The target is U6 snRNA-associated Sm-like protein LSm6, from Saccharomycetales.

Target sequence: MSESIATTSSANSDPSVFLAEIQGEEVIVKLRSGIEYHGLLQSIDGYMNIVLENTQEYSQHELIRKYGDVFIRGNNVMYISAA

Starting antibody Fv, numbered sequentially along each chain: VH: QVQLQQSDAELVKPGASVKISCKASGYNFTLNKMHWAKQKPEQGLEWIGYIRVIDGVTKYNEKFKGKATLTADKSSSTAYMQLNSLTSEDSAVYFCKRGQYAHWGQGTTLTVSS VL: DIQMTQSPASLSVSVGETVTITCRASENIKNKLAWYQQKQGKSPQLLVYAASILMDGVPSRFSGSGSGTQYSLKINSLQSEDFGSYYCQHGLLLPSTFGGGTRLEIK

Co-folded model of the target and the binder:
């Protein structure tokens, strides 16, 4: 029995529960262009518009640039995952 | 900008209960977890638990089960922690925090005194 | 539960010195480690997360390193504003536990 079930539950079929679980956590946002952003998830809406803080941009697994707060338009997002 | 404003310091007698509030602004309160931590003077911090606001699901450190109860009011963007059956061991500063790492409230000092 | 052992418990040093604070986890925490600075009477402030990633606005004289069970926070050329308490915290599993803290005092 896992004492800290931060992982899947039947509530994970609800995208809002998943989004609530990853807020304020380190995430990876993969863009359709292939660029990845790694940072702390500050906000996300139902259209996958994302604000990250302390953001690092990666291309081909190589750190390219650091940003502070970054807004990412949802139409550019391929996926968001926990880091 | 994220801001967490906690309620004022409390002085209470043993056996009482207290409810500490944490009003959030600058982010989507409902789509977040609110964490709570305890700090006794000159001692380390202890994680108490969190509430996932969207559905009210709570997780507690085993040490605080039965001591702390976490709730949230979506309409006022306010999280609450109730501490029951207070003893001198509950005297501490209590923090709310958004997420695992950053955005801490200013702390609420609780003094339990006979 | 994962135990975090932090050392030293206190340290008295002069401005300009280099200090290293360590945390040891009771099991591999996969770089899910944060470092906080806390000034007296204030809330903790995040300095480093993911073991080595500095928060924006944190001076470059701070650095985090480590992997597995052993992690360090290094402060090069200590400044007077760096005094206070420092804490590590793992973020791998619940309950998320903190190290016991390091009180850094300037001579």
């Amino acid at each position: 029995m896992s004492e800290s079930i931060a992982t899947t539950s039947s509530a994970n079929s609800d995208p809002s529960v998943f989004l609530a679980e990853i807020q304020g956590e380190e995430v990876i946002v993969k863009l359709r262009s292939g660029i990845e952003y790694h940072g702390l998830l500050q906000s996300i809406d139902g259209y996958m518009n994302i604000v990250l803080e302390n953001t690092q941009e990666y291309s081909q697994h190589e750190l390219i640039r650091k940003y502070g707060d970054v807004f990412i338009r949802g139409n550019n997002v391929m996926y968001i995952s926990a880091a | 900008q994220v801001q967490l404003q906690q309620s004022d310091a409390e002085l209470v007698k043993p056996g009482a209960s207290v409810k500490i509030s944490c009003k959030a602004s600058g982010y989507n309160f409902t789509l977040n977890k609110m964490h709570w931590a305890k700090q006794k003077p000159e001692q380390g911090l202890e994680w108490i638990g969190y509430i996932r606001v969207i559905d009210g699901v709570t997780k507690y450190n085993e040490k605080f089960k039965g001591k702390a109860t976490l709730t949230a009011d979506k309409s006022s963007s306010t999280a609450y922690m109730q501490l029951n059956s207070l003893t001198s061991e509950d005297s501490a500063v209590y923090f709310c925090k958004r997420g695992q790492y950053a955005h801490w409230g200013q702390g609420t000092t609780l003094t339990v005194s006979s | 539960d994962i135990q975090m052992t932090q050392s030293p418990a206190s340290l008295s040093v002069s401005v300009g010195e280099t200090v290293t604070i360590t945390c040891r986890a009771s099991e591999n925490i996969k770089n899910k480690l944060a470092w906080y600075q806390q000034k007296q009477g204030k809330s903790p402030q995040l300095l480093v997360y993911a073991a080595s990633i500095l928060m924006d606005g944190v001076p470059s004289r701070f650095s985090g390193s480590g992997s597995g069970t052993q992690y360090s926070l290094k402060i090069n050329s200590l400044q007077s504003e760096d005094f206070g308490s420092y804490y590590c915290q793992h973020g791998l599993l619940l309950p998320s536990t903190f190290g016991g803290g390091t009180r850094l005092e300037i001579k």

All structures and binding outcomes here are computer predictions, not measurements.

Step 1 combines heavy-chain p.Arg52Trp + light-chain p.Met55Ser. Arg52 lies against the target's helix at Val17, Ala20 and Glu21, forming a salt bridge with the last; Met55 rests on target Leu40 and Asn54. Carrying these mutations, the Fv is probably a far weaker binder than the starting design, which remains the reference. No reliable complex emerges. Losing either the charge pair or methionine's packing could be responsible.

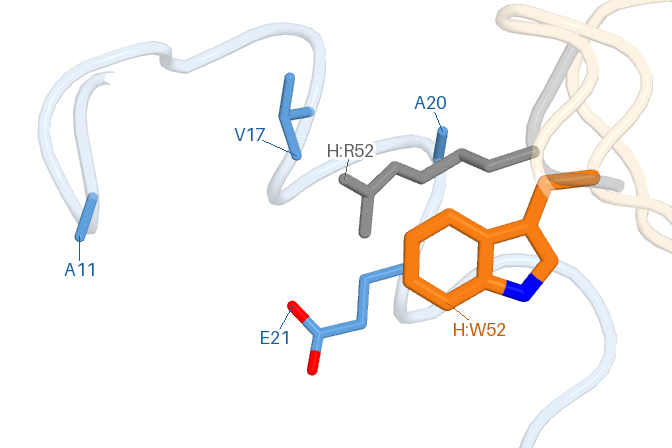
Heavy-chain p.Arg52Trp near target Val17, Ala20 and Glu21, with the old side chain gray, the new one orange and target residues blue. Here and below, any dashes link polar atoms that lie close in one sampled model; the text goes by what most predictions agree on, which may be fewer bonds.

Step 2 is heavy-chain p.Tyr50Ile + p.Arg98Tyr + light-chain p.Ile53Gly. Tyr50 grazes target Glu21, Arg98 hydrogen-bonds to target Gln23 and the Gln42 backbone, and Ile53 leans on target Gln56. Once these are introduced, predicted binding becomes much weaker, and they are dropped. The Fv cannot be placed with confidence. Arg98 has the most bonds to lose, making it a plausible cause.

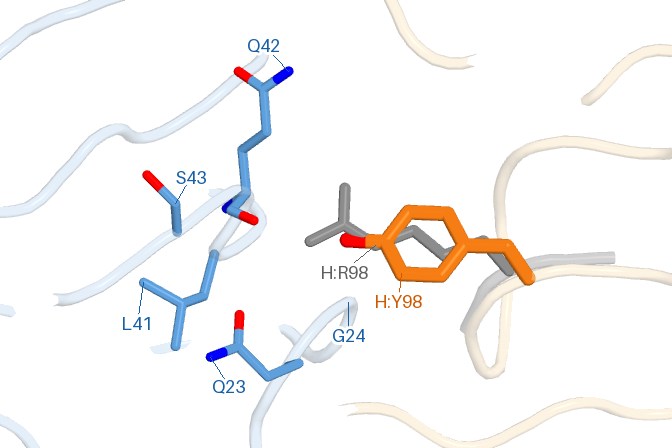
Heavy-chain p.Arg98Tyr beside target Gln23 and Gln42.

Step 3 tries heavy-chain p.Leu31Lys + p.Asn32Leu + p.Arg98Thr. Leu31 covers target Ser16, Leu19 and Ala20, and all three old residues contact target Gln23. Predicted binding moves sharply downward, so the reference stands. The pose is again uncertain, perhaps because so many partners of target Gln23 change together.

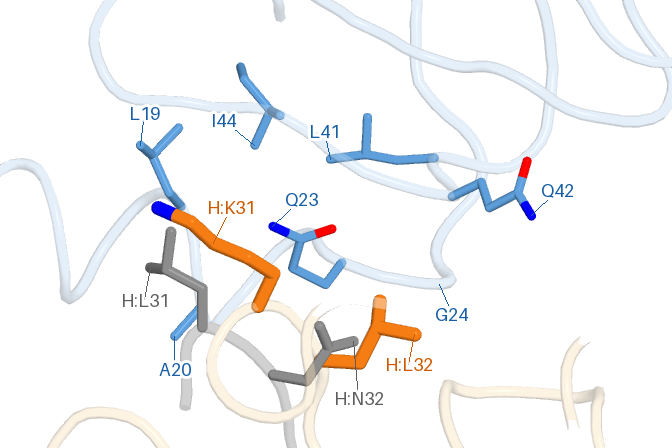
Heavy-chain p.Leu31Lys + p.Asn32Leu, overlaid on the earlier pose, near target Leu19, Ala20 and Gln23.

Step 4 brings heavy-chain p.Leu31Val + p.Gly99Ser + light-chain p.Asp56Arg. Leu31 sits on the target helix, Gly99 skims target Gln23 and Gly24, and Asp56 bonds through its backbone to target Asn54. With these, the Fv is probably a stronger binder, and it becomes the reference. Ser99 packs against target Gly24 and hydrogen-bonds to its backbone. Val31 and Arg56 make only light contact, and heavy-chain Arg98 loses its bond to target Gln23. The new hydroxyl may help, as may replacing an acid near target Asp69.

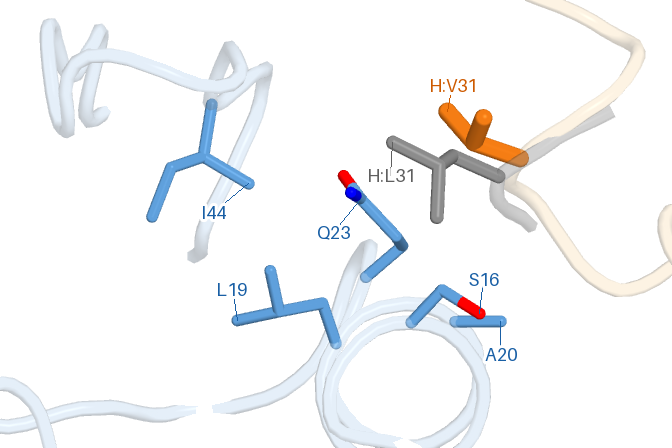
Heavy-chain p.Leu31Val facing target Ser16, Leu19, Ala20 and Gln23.

Step 5 pairs heavy-chain p.Arg98Gly + light-chain p.Gly91Asp. Arg98 holds the target's Gln42 backbone, while Gly91 has no lasting contact. Once both are in, the Fv is expected to bind far more weakly, and neither is kept. Gly98 contacts nothing consistently, Asp91 sits near target Glu25, and the pose shifts, breaking backbone bonds to target Gly24 and Asn54. A lost anchor and repulsion between acids may both contribute.

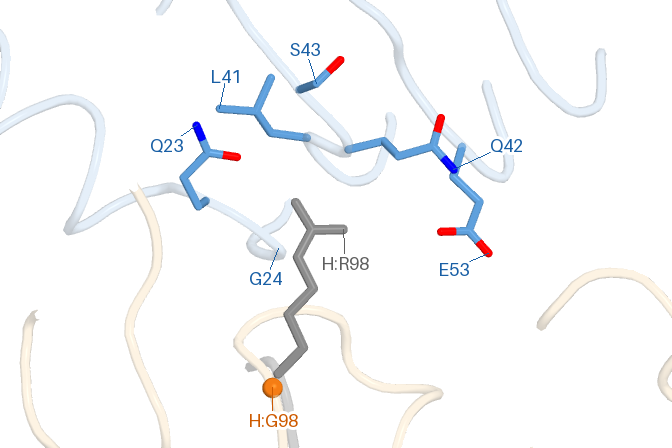
Heavy-chain p.Arg98Gly near target Gln23, Leu41 and Gln42.

Step 6 makes heavy-chain p.Ile54Ala + light-chain p.Gly91Leu. Ile54 brushes target Ser16 and Ala20; Gly91 has no target partner. The modelled direction of binding is steeply downward, and the pair is discarded. No dependable pose results, and such sparse contacts do not explain why.

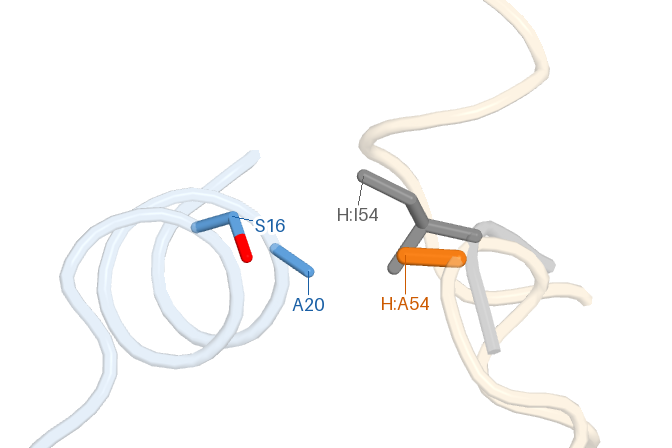
Heavy-chain p.Ile54Ala beside target Ser16 and Ala20.

Step 7 tests heavy-chain p.Ser99Gly + light-chain p.Ile53Lys. Ser99 bonds to the target's Gly24 backbone, and Ile53 rests on target Gln56. Carrying both, the Fv is probably a weaker binder than the reference, which stays. Lys53 gains a salt bridge to target Glu26, but the Gly24 bond disappears, as does heavy-chain Lys33's bridge to target Glu25. The new charge pair apparently fails to cover the losses.

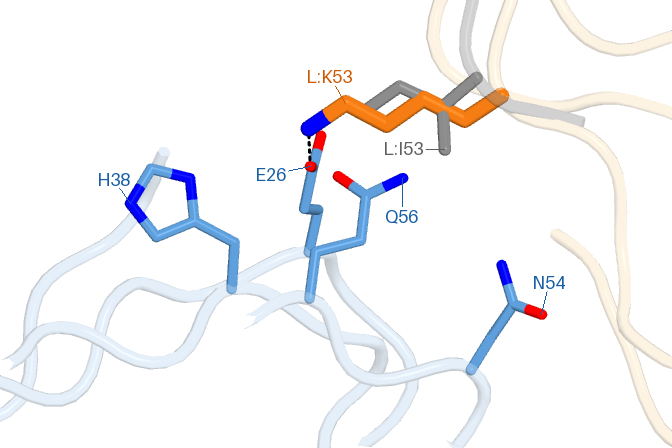
Light-chain p.Ile53Lys near target Glu26 and Gln56.

Step 8 is heavy-chain p.Val31Leu + light-chain p.Gly91Asn. Val31 lightly meets target Ala20 and Gln23, and Gly91 makes no steady contact. Once these are introduced, predicted binding is neither appreciably tighter nor weaker, and the reference is retained. Leu31 regains target Ser16, Leu19 and Gln23, Asn91 finds no partner, and heavy-chain Ser99 loses its hydrogen bond. Gains and losses may cancel; position 91 evidently can hold more than glycine.

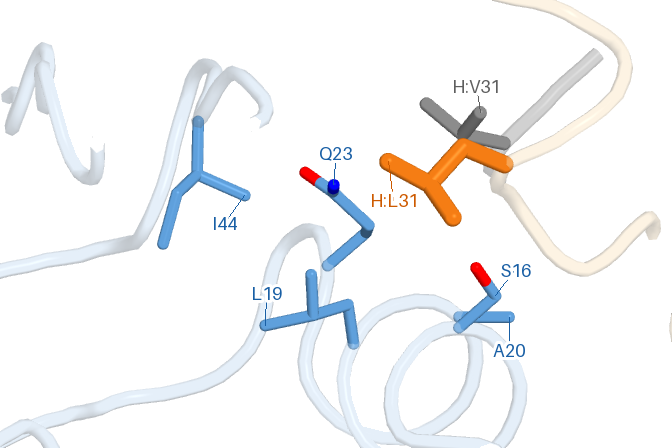
Heavy-chain p.Val31Leu facing target Ser16, Leu19 and Gln23.

Step 9 applies light-chain p.Tyr49Gly + p.Ile53Tyr + p.Leu54Gly. Framework Tyr49 lies across target Glu26, Leu40 and Asn54. Both it and the Leu54 backbone hydrogen-bond to that asparagine, and Ile53 touches target Gln56. Predicted binding falls a long way, and the set is dropped. No convincing complex forms. Two glycines likely strip away packing and loosen the segment facing the target's strands.

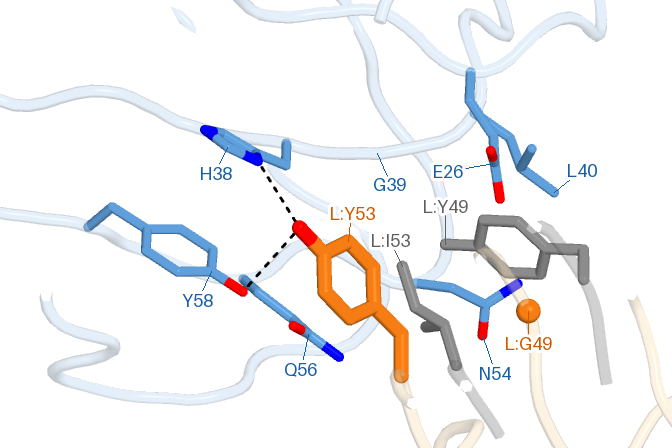
Light-chain p.Tyr49Gly + p.Ile53Tyr near target Glu26, Leu40, Asn54 and Gln56.

Step 10 joins heavy-chain p.Tyr50Leu + light-chain p.Leu94Arg. Tyr50 now packs on and hydrogen-bonds to target Glu21, while Leu94 just reaches target Ser4. With this pair, the Fv is probably a stronger binder, and it takes over as the reference. Leu50 loses contact, and heavy-chain Lys33 gives up its bridge to target Glu21. However, Arg94 bridges target Glu3 and Glu21, and light-chain Arg94 and Leu92 pair backbone to backbone with target Glu3 and Ile5, respectively. Securing this acidic N-terminal loop likely outweighs the losses.

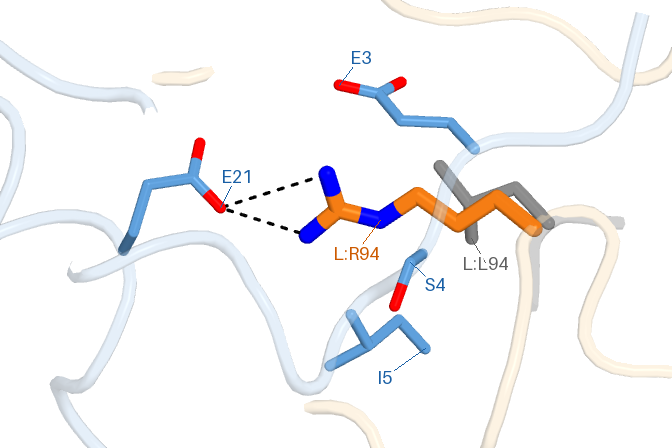
Light-chain p.Leu94Arg among target Glu3, Ile5 and Glu21.

Step 11 introduces light-chain p.Lys32Pro + p.Ala50Ser. Lys32 hydrogen-bonds to the backbone of the target's terminal Ala83, and Ala50 grazes target Glu26. Once they are in, predicted binding weakens, so neither is kept. Ser50 bonds to target Glu26, but Pro32 has no partner, and several contacts with target Glu3 and Ile5 vanish. Proline cannot donate lysine's bond and may also disturb the neighboring loop.

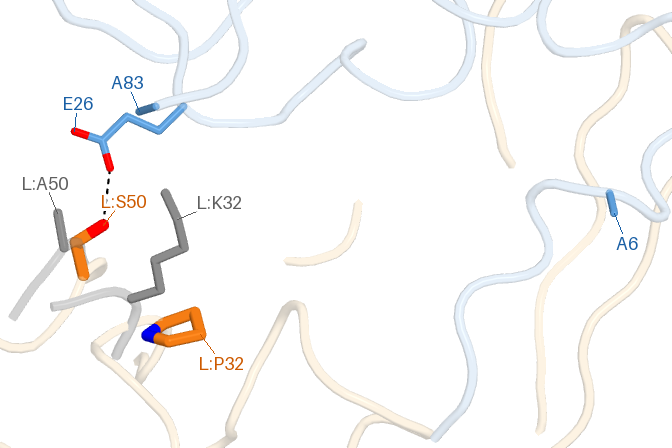
Light-chain p.Lys32Pro + p.Ala50Ser near target Glu26 and Ala83.

Step 12 uses light-chain p.Tyr49His + p.Leu92Thr. Tyr49 spans target Glu26, Leu40 and Asn54, and Leu92 pairs with the target's Ile5 backbone. The computed trend in binding is downward, leaving the reference unchanged. His49 bonds to target Glu26 and Asn54 but misses the latter's backbone. Thr92 loses contact, and the hold on target Ser2 and Glu3 slackens. Even a backbone bond may depend on the side chain that positions it.

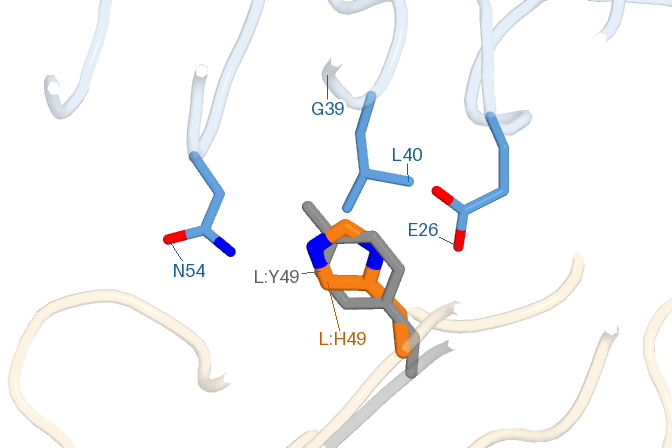
Light-chain p.Tyr49His beside target Glu26, Leu40 and Asn54.

Step 13 combines heavy-chain p.Arg52Tyr + light-chain p.Arg94Leu. Both arginines bridge target Glu21, and Arg94 also holds target Glu3 and Ile5. Carrying these mutations, the Fv is probably a much weaker binder, and they are set aside. It docks differently, with Tyr52 against target His61 and Leu94 out of contact. Removing both positive partners of target Glu21 plausibly unseats it.

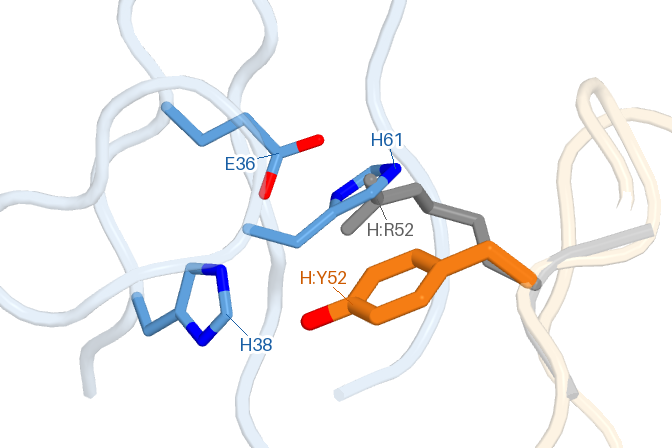
Heavy-chain p.Arg52Tyr near target Glu36, His38 and His61, with the old binder overlaid on the new pose.

Step 14 tries heavy-chain p.Tyr101Leu + light-chain p.Ile53Val. Tyr101 skims target Glu25 and Leu40; Ile53 leans on target Gln56. Once both are introduced, the Fv becomes a tighter predicted binder and the new reference. Both replacements make only glancing contacts, but heavy-chain Gln100 now packs against target Ile5. Smaller side chains may let the loops settle, though the contacts offer little explanation.

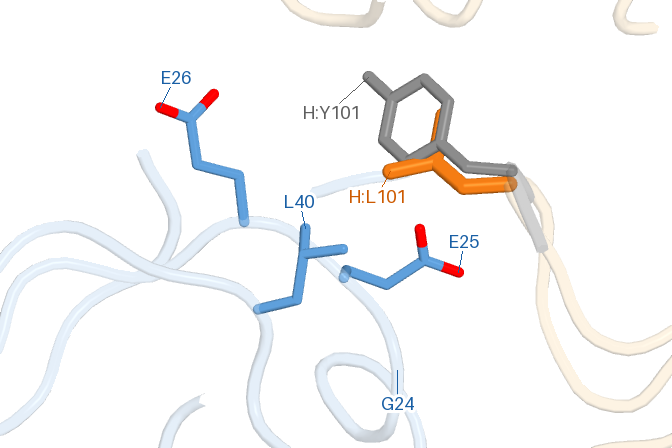
Heavy-chain p.Tyr101Leu near target Gly24, Glu25, Glu26 and Leu40.

Step 15 makes heavy-chain p.Ser99Tyr + light-chain p.Leu92Ala + p.Arg94Pro. Ser99 bonds to target Gly24, Leu92 to target Ile5, and Arg94 to target Glu3 and Glu21. Expected binding heads strongly downward, and the reference holds. Tyr99 reaches the target's Leu41 backbone, but Ala92 and Pro94 lose contact, and heavy-chain Gln100 releases target Ile5 and Glu25. Proline lacks both arginine's charge and a backbone NH, which probably helps free the target's N-terminal loop.

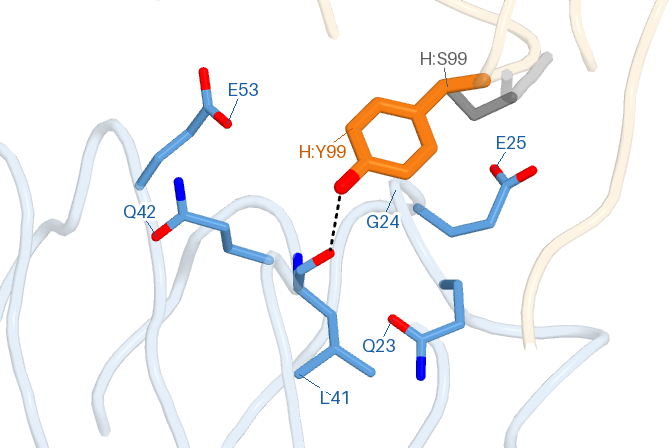
Heavy-chain p.Ser99Tyr near target Gln23, Gly24 and Leu41.

The best design comes from step 14 and carries heavy-chain p.Leu31Val + p.Tyr50Leu + p.Gly99Ser + p.Tyr101Leu with light-chain p.Ile53Val + p.Asp56Arg + p.Leu94Arg. It is predicted to bind far better than the starting Fv, with a confidently modelled interface.

Final sequence: VH: QVQLQQSDAELVKPGASVKISCKASGYNFTVNKMHWAKQKPEQGLEWIGLIRVIDGVTKYNEKFKGKATLTADKSSSTAYMQLNSLTSEDSAVYFCKRSQLAHWGQGTTLTVSS VL: DIQMTQSPASLSVSVGETVTITCRASENIKNKLAWYQQKQGKSPQLLVYAASVLMRGVPSRFSGSGSGTQYSLKINSLQSEDFGSYYCQHGLLRPSTFGGGTRLEIK

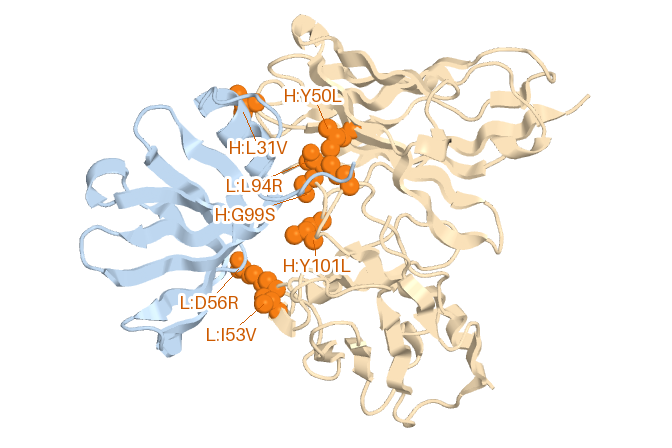
The final complex, with the target pale blue, the binder pale orange and side chains that differ from the start as orange spheres.

No mutation was tested alone, so lessons about single positions are inferences. The predictions favor positive side chains facing the target's acids: heavy-chain Arg52 and light-chain Arg94 at Glu21, heavy-chain Lys33 at Glu25, and heavy-chain Lys59 at Glu3. They also favor hydrogen bonds to the target's backbone, from heavy-chain Arg98 to Gln42, a small polar heavy-chain Ser99 to Gly24, and light-chain Lys32 to Ala83. On the light chain, aromatic Tyr49 and hydrophobic Met55 cover target Leu40 and Asn54, while Leu92 through Arg94 hold the target's N-terminal loop. Modest aliphatic residues suffice at heavy-chain 31, 50 and 101 and light-chain 53.

The predictions argue against replacing heavy-chain Arg52 or Arg98, placing an acid near target Glu25, putting proline at light-chain 32 or 94, or cutting light-chain 49 and 54 down to glycine. Above all, they disfavor gaining one new bond at the expense of the grip on target Glu3 and Ile5.